# Mutating a nanobody against a STAS domain-containing protein

The target was a STAS domain-containing protein from Mycobacteriaceae.

Target sequence: MTITPLHGHSRPHARATHSDRLSVSTRSWGPRSARHICIAVRGEVDTVNAKDFAVAVCEAADGHAVVEVDLQALGFLAVDGIAALHAINAQLLRHDVAWSVTPSRAVSRLLTLCDPEGVIPRADAPAEPSAAEPA

Starting nanobody, numbered sequentially along the chain: QVQLVESGGGLVQAGGSLRLSCAASGSYDRIALSGWYRQAPGKQRELVAAIKLRGTLIYADSVKGRFTISRDNAKNTVYLQMNSLKPGDTAVYYCNLMVRLGPYVRHYWGQGTQVTVSS

The two are predicted to dock like this:
């Protein structure tokens, strides 16, 4: 995340090309017909890559029965990223996929502001780890 | 908030049957997934069977045709009928509910019930 003074600041330079490539990593487990996947996304989601973010998550989720999307390492999520989350939700619901998002603090605040009806399913942090819960 | 009470585990000979029950109490907006997981010693917990939000049933390949998941909404209870049991089905079985509470999704787990299948 680049630190930039934004209030009344003169026009920023060519930071428009700053869309870092998203990093998506996955861990799958369980039998083929009942697979779980955790889709961890790192980097930043902005106006330029929000569609790519949605496509990457949906492609990784394909063929899985339960999907966890881990956004704890996502340093920045623009409002377009909220629209991407709604697009993901619509796709996964269409295919009856059970899913949730683990947000960072910043993503959680944005969801509270931009998804006040709570359409995007947020995973709660586990209250207590119990033996054998997936990481 | 939500409590799960599991029952029905035990020791059974190969080829036998058991029926697990998971009664849920408490409050939540809706259930996104009701399911049974199992964990054998030294292995990761794995999904065995589930009922998804729209009623789609999931079964692990290793249990298809032998296990049947069902739900009684009036009793708020999820069942796992386990037929033709094999020693490889030996594990602690855990009930899980994935529920919506406002914007949040929470997993509630039972304490586990042991199923042991002798050869």
């Amino acid at each position: 995340m680049t630190i930039t003074p934004l209030h009344g600041h003169s026009r920023p330079h060519a930071r428009a090309t700053h869309s870092d490539r998203l990093s998506v990593s996955t861990r799958s487990w369980g039998p083929r017909s009942a697979r779980h996947i955790c889709i961890a996304v790192r980097g930043e989601v902005d106006t330029v890559n929000a569609k790519d973010f949605a496509v990457a998550v949906c492609e990784a989720a394909d063929g899985h029965a339960v999907v966890e999307v881990d956004l704890q390492a996502l340093g920045f999520l623009a409002v377009d990223g909220i629209a991407a989350l709604h697009a993901i939700n619509a796709q996964l619901l269409r295919h009856d996929v059970a899913w949730s998002v683990t947000p960072s603090r910043a993503v959680s605040r944005l969801l509270t502001l931009c998804d006040p009806e709570g359409v995007i399913p947020r995973a709660d942090a586990p209250a207590e780890p119990s033996a054998a819960e997936p990481a | 908030q939500v409590q799960l009470v599991e029952s029905g585990g035990g020791l059974v000979q190969a080829g036998g049957s058991l029926r697990l029950s998971c009664a849920a109490s408490g409050s939540y907006d809706r259930i996104a997934l009701s399911g049974w997981y199992r964990q054998a010693p030294g292995k990761q917990r794995e999904l065995v069977a589930a009922i998804k939000l729209r009623g789609t049933l999931i079964y692990a390949d290793s249990v298809k045709g032998r296990f049947t998941i069902s739900r009684d909404n009036a009793k708020n209870t999820v069942y796992l009928q386990m037929n033709s049991l094999k020693p490889g089905d030996t594990a602690v079985y855990y009930c899980n509910l994935m529920v919506r509470l406002g914007p949040y999704v929470r997993h509630y787990w039972g304490q586990g019930t042991q199923v042991t299948v002798s050869s």

All structures and outcomes here were computed predictions, and none was tested by experiment.

Mutant 1. The mutation was Y to H at position 104, in the binder's CDR3, where tyrosine rested against target R122 and D124. Predicted binding was about unchanged, and the starting design remained the baseline. Histidine only grazed those residues, but new contacts elsewhere, including binder R45 with target A132, may have compensated.

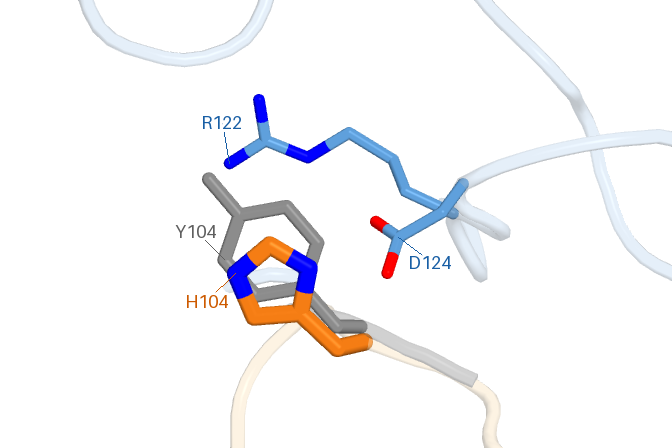
Y to H at position 104 near target R122 and D124, with the old side chain in gray, the new one in orange and target residues in blue. Dashes in these pictures mark polar contacts in a single prediction; the discussion ignores those that don't recur across predictions.

Mutant 2. In CDR2, L to H at position 53 replaced a leucine that lightly brushed target L93 and D96. This gave a poorer predicted binder and was dropped. Histidine brushed only D96, and binder R54 lost its hydrogen bond to the target's L93 backbone. A more polar residue may have unsettled the loop.

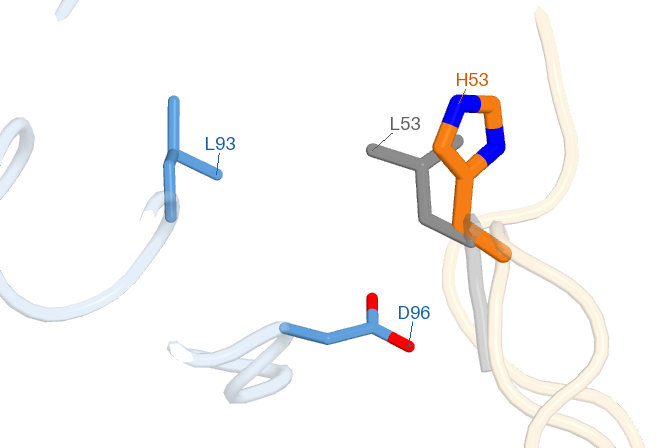
L to H at position 53, with target L93 and D96.

Mutant 3. This mutant combined L to F at position 33 in CDR1, I to F at position 58 in CDR2, and R to E at position 100 in CDR3. On the target, the leucine had contacted A98, the isoleucine A34 and A65, and the arginine P121 and the G118 backbone. The result was a poorer predicted binder, so the baseline stood. The pose shifted: F33 lay against target V66 and A98, F58 moved to target R35, E100 had no stable partner, and binder Y37 lost target H36. Added bulk or the reversed charge could have been responsible.

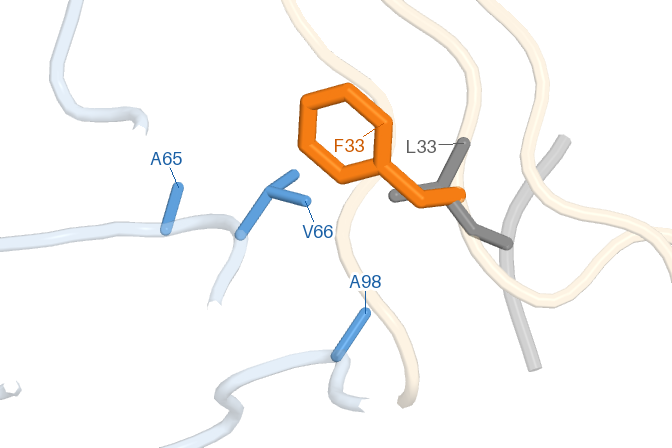
L to F at position 33, with target A65, V66 and A98.

Mutant 4. L to Y at position 53 and G to Y at position 55, both in CDR2, came with P to N at position 103 in CDR3. The old CDR2 residues skimmed target D96, with L53 also near target L93, while the proline shared a backbone hydrogen bond with target R122. The mutant was a far poorer predicted binder and was discarded. It could not be placed reliably on the target, so contacts offered no explanation.

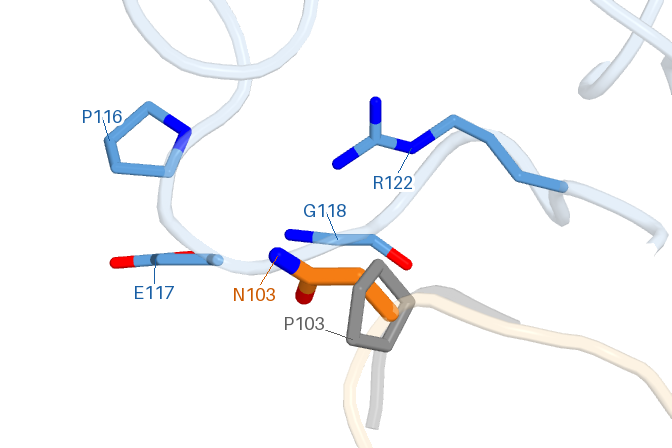
P to N at position 103, with target P116, E117, G118 and R122.

Mutant 5. Y to V at position 59 changed a CDR2 residue whose backbone hydrogen-bonded to target S33. It made neither a better nor a poorer predicted binder, and tyrosine stayed. Valine kept only a faint contact with S33, suggesting that neither the ring nor that bond was essential.

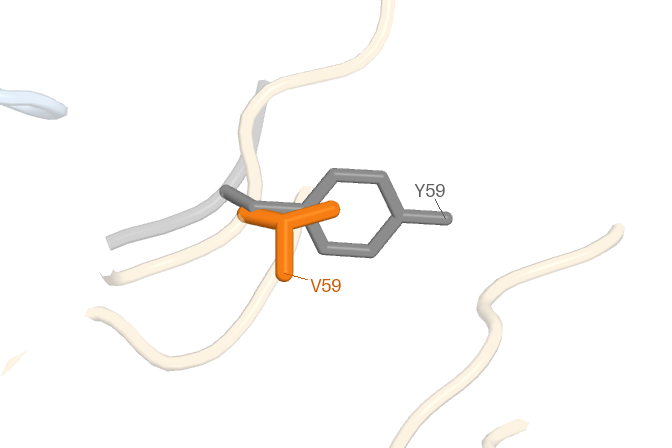
Y to V at position 59, with no target residue close enough to draw.

Mutant 6. The mutations were L to F at position 53 in CDR2, plus M to L at position 98 and R to W at position 100 in CDR3. Binder L53 had grazed target L93 and D96, M98 had packed against target A98 and W99, and R100 had bonded to the target's G118 backbone while lying on P121. A much poorer predicted binder resulted and was not kept. Its position on the target was uncertain. Losing arginine's hydrogen bond may have hurt, but no single mutation could be blamed.

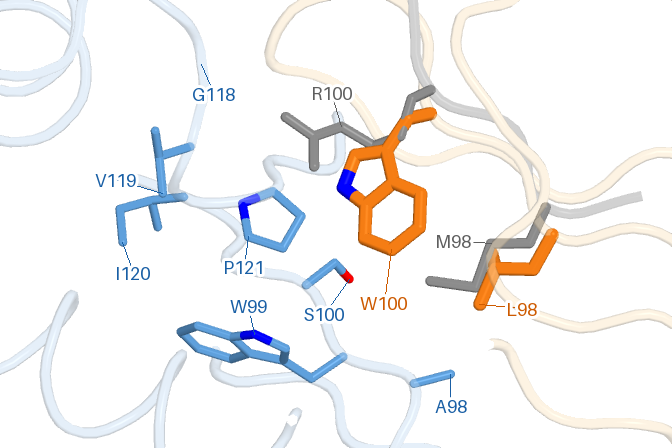
R to W at position 100 and M to L at position 98, with target A98, W99, G118 and P121.

Mutant 7. R to L at position 54 removed a CDR2 arginine that hydrogen-bonded to the backbone of target L93 and lay against target D96. The mutant was a better predicted binder and became the baseline. Leucine gave up the L93 bond but preserved the packing and a backbone hydrogen bond to D96. It probably supplied the useful nonpolar surface with less flexibility than arginine.

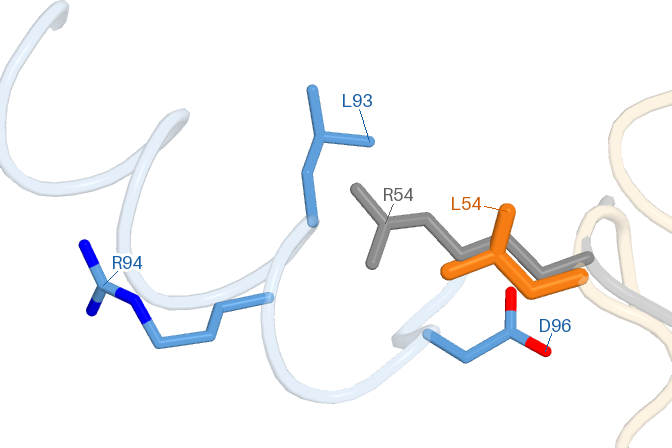
R to L at position 54, with target L93, R94 and D96.

Mutant 8. Y to Q at position 104 replaced the CDR3 ring that, in this baseline, leaned on target R122. Glutamine made a poorer predicted binder and was set aside. It made only glancing contact with target R122, A123 and D124, while binder V105 lost its backbone bond to D124 and binder R106 its packing there. Since histidine had been tolerated, a flat ring seemed to suit the site better than a flexible amide.

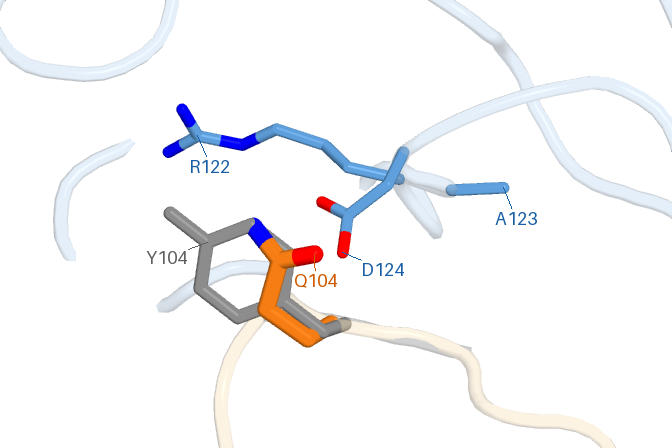
Y to Q at position 104, with target R122, A123 and D124.

Mutant 9. I to P at position 58 altered the CDR2 side chain that sat on target A34 and A65. This was a far poorer predicted binder, and isoleucine stayed. No dependable binding arrangement emerged. Proline restricts the backbone and lacks an amide hydrogen, so it may have distorted this part of the nanobody.

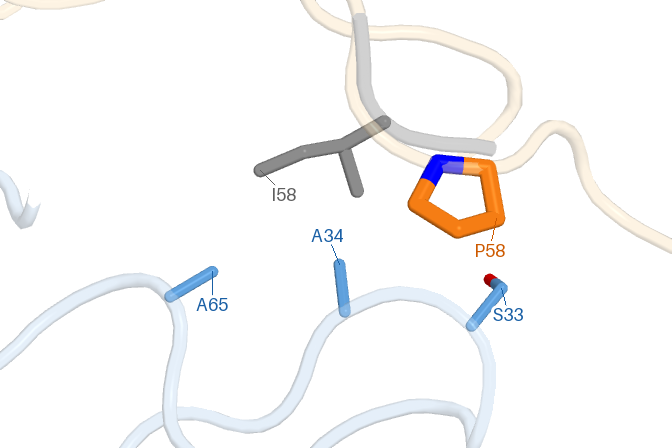
I to P at position 58, with target S33, A34 and A65.

Mutant 10. Y to W at position 104 enlarged the CDR3 ring resting on target R122. As a predicted binder, the mutant was about level with the baseline, which was retained. Tryptophan spread across target R122, A123 and D124, although binder V105 lost its backbone bond to D124. This fitted a preference for an aromatic ring, with no net reward for extra size.

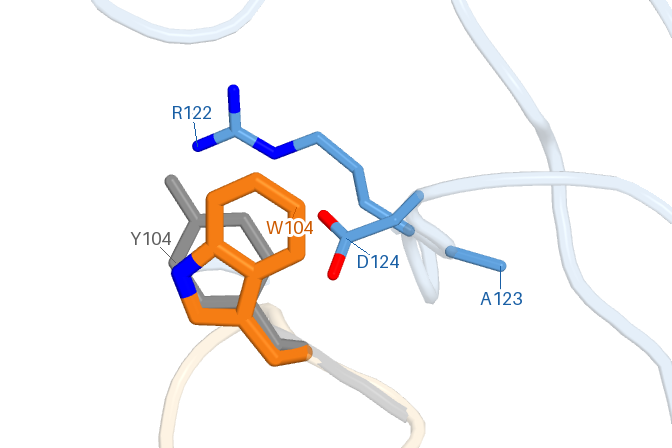
Y to W at position 104, with target R122, A123 and D124.

Mutant 11. R to I at position 106 replaced a CDR3 arginine that lay against target D124 and formed a salt bridge with it. Predicted binding hardly moved, and arginine was retained. Isoleucine found no lasting contact, and the backbone bond between binder V105 and target D124 disappeared. The salt bridge apparently contributed little, as often happens when water competes for both charges.

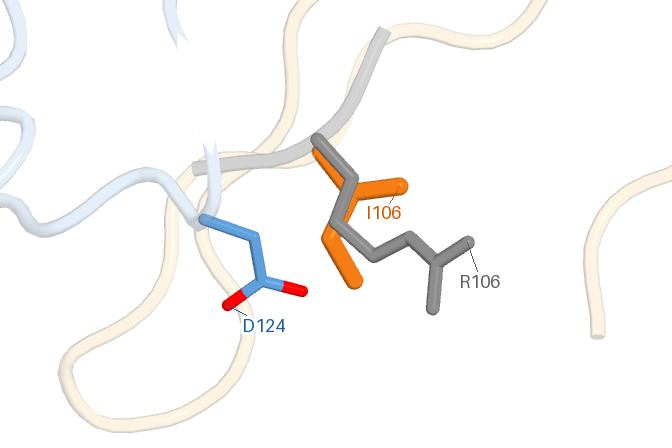
R to I at position 106, with target D124.

Mutant 12. K to L at position 52 changed a CDR2 lysine that hydrogen-bonded to the backbones of target A65 and D96 and packed against D96. Leucine gave a better predicted binder and joined L54 in the baseline. Of those contacts, only the packing remained. The lysine's bonds may not have repaid the cost of partly shielding its charge from water.

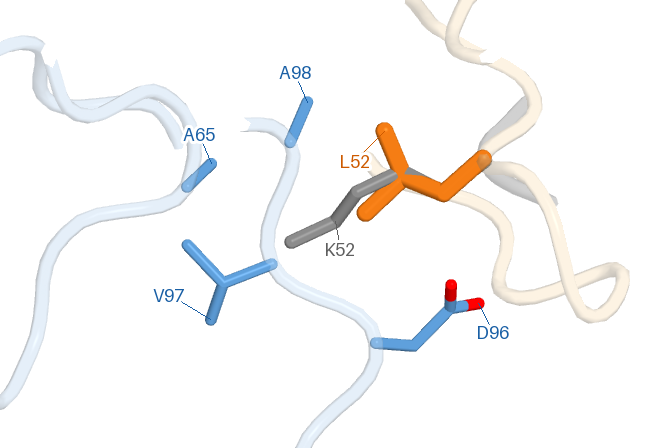
K to L at position 52, with target A65, D96, V97 and A98.

Mutant 13. CDR2 received L to I at position 52, L to I at position 53 and G to K at position 55. All the old residues met target D96: L52 by packing, L53 through a backbone hydrogen bond and G55 only lightly. Together the mutations made a far poorer predicted binder, and none was kept. The complex was too uncertain to interpret. Branching near the backbone, or losing glycine's freedom to turn, might have reshaped the loop.

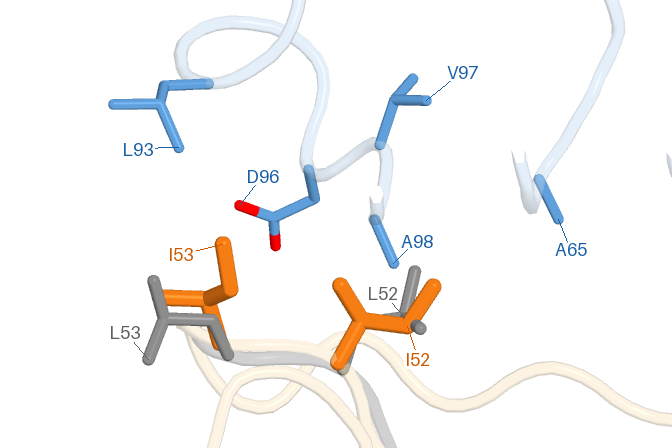
L to I at positions 52 and 53, with target A65, L93, D96, V97 and A98.

Mutant 14. L to Y at position 52 put a ring where the CDR2 leucine pressed against target D96. The mutant was a much poorer predicted binder, so leucine stayed. Tyrosine bonded to the target's A65 backbone and packed against A65, D96 and A98. However, framework residues Y37 and L47 lost interactions with target H36, and binder D61 lost its backbone bond to target S33. The larger side chain seemed to gain local contacts by prying the framework away.

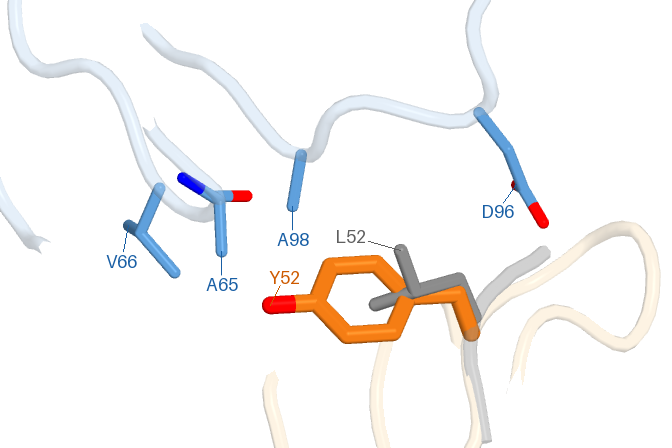
L to Y at position 52, with target A65, V66, D96 and A98.

Mutant 15. L to S at position 54 shortened the CDR2 residue that covered target D96 and bonded to it through the backbone. Serine produced a far poorer predicted binder and was rejected. The nanobody had no reliable placement. Both arginine and leucine offer a stretch of hydrocarbon that serine lacks, so packing here was probably important.

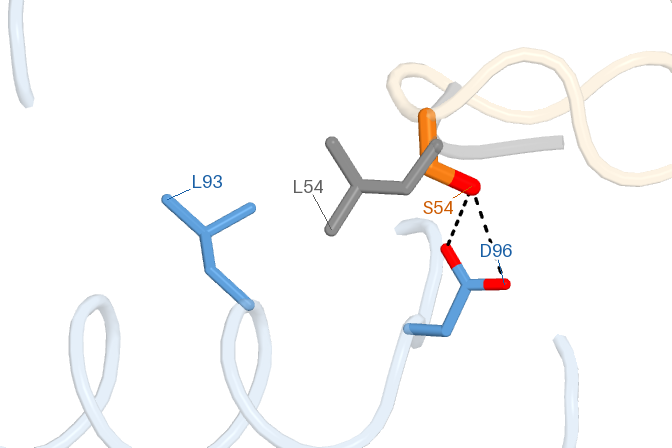
L to S at position 54, with target L93 and D96.

Mutant 16. V to A at position 105 trimmed a CDR3 residue that touched target S100 and P121 and paired backbones with target R122. This made a better predicted binder, which became the baseline. Alanine kept the backbone bond but lost the packing, and binder M98 lost contact with target A98. The contacts did not explain the gain, though a smaller side chain may have eased crowding.

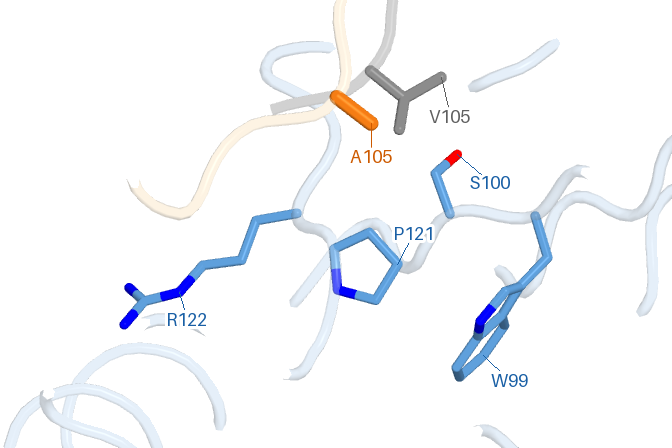
V to A at position 105, with target W99, S100, P121 and R122.

Mutant 17. A to L at position 32 in CDR1 was combined with I to V at position 58 in CDR2 and M to F at position 98 in CDR3. The alanine had no consistent contact, the isoleucine sat on target A34 and A65, and the methionine on target W99. The combination was a better predicted binder and was carried forward. F98 covered target A98 and W99, L32 brushed the same pair, V58 preserved isoleucine's contacts, and binder R100 gained a hydrogen bond to the target's V119 backbone. Fuller nonpolar packing was a plausible reason, but no mutation was tested alone.

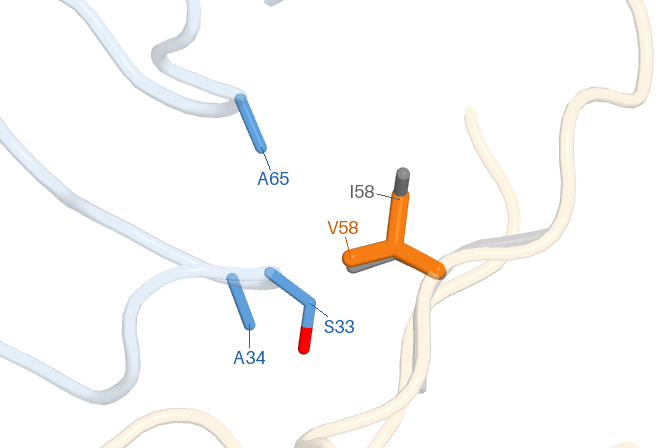
I to V at position 58, with target S33, A34 and A65.

Mutant 17 was the best design overall, a far better predicted binder than the start, with a confidently modelled interface. It carried L32, L52, L54, V58, F98 and A105.

Final sequence: QVQLVESGGGLVQAGGSLRLSCAASGSYDRILLSGWYRQAPGKQRELVAAILLLGTLVYADSVKGRFTISRDNAKNTVYLQMNSLKPGDTAVYYCNLFVRLGPYARHYWGQGTQVTVSS

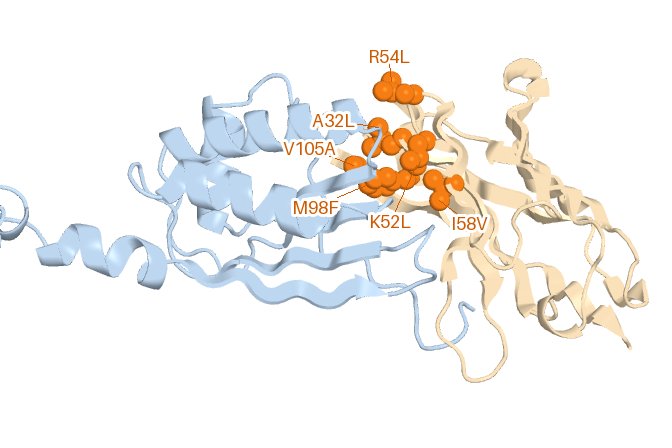
The final complex, with the target in pale blue, the binder in pale orange and side chains that differ from the start as orange spheres.

The predictions favored a CDR2 that wrapped target D96, with hydrogen bonds from the backbone of binder positions 53 to 56 and the T56 side chain. Medium-sized nonpolar residues suited this site: leucine beat the original charged residue at both 52 and 54. Binder position 58 worked with isoleucine or valine against target A34 and A65, while framework Y37, L47 and D61 held target S33, A34 and H36.

In CDR3, the favored design put a hydrophobic residue at 98 against target A98 and W99, and arginine at 100 against the target's G118 and V119 backbones. Binder positions 103 and 105 paired backbones with target R122, with an aromatic ring preferred at 104 and alanine over valine at 105. The salt bridge from binder R106 appeared dispensable.

The predictions argued against tyrosine at binder position 52, histidine at 53, serine at 54, proline at 58 and glutamine at 104. Overall, they favored preserving the backbone bonds to target D96 and R122 and surrounding them with side chains that fit without disturbing the framework contacts.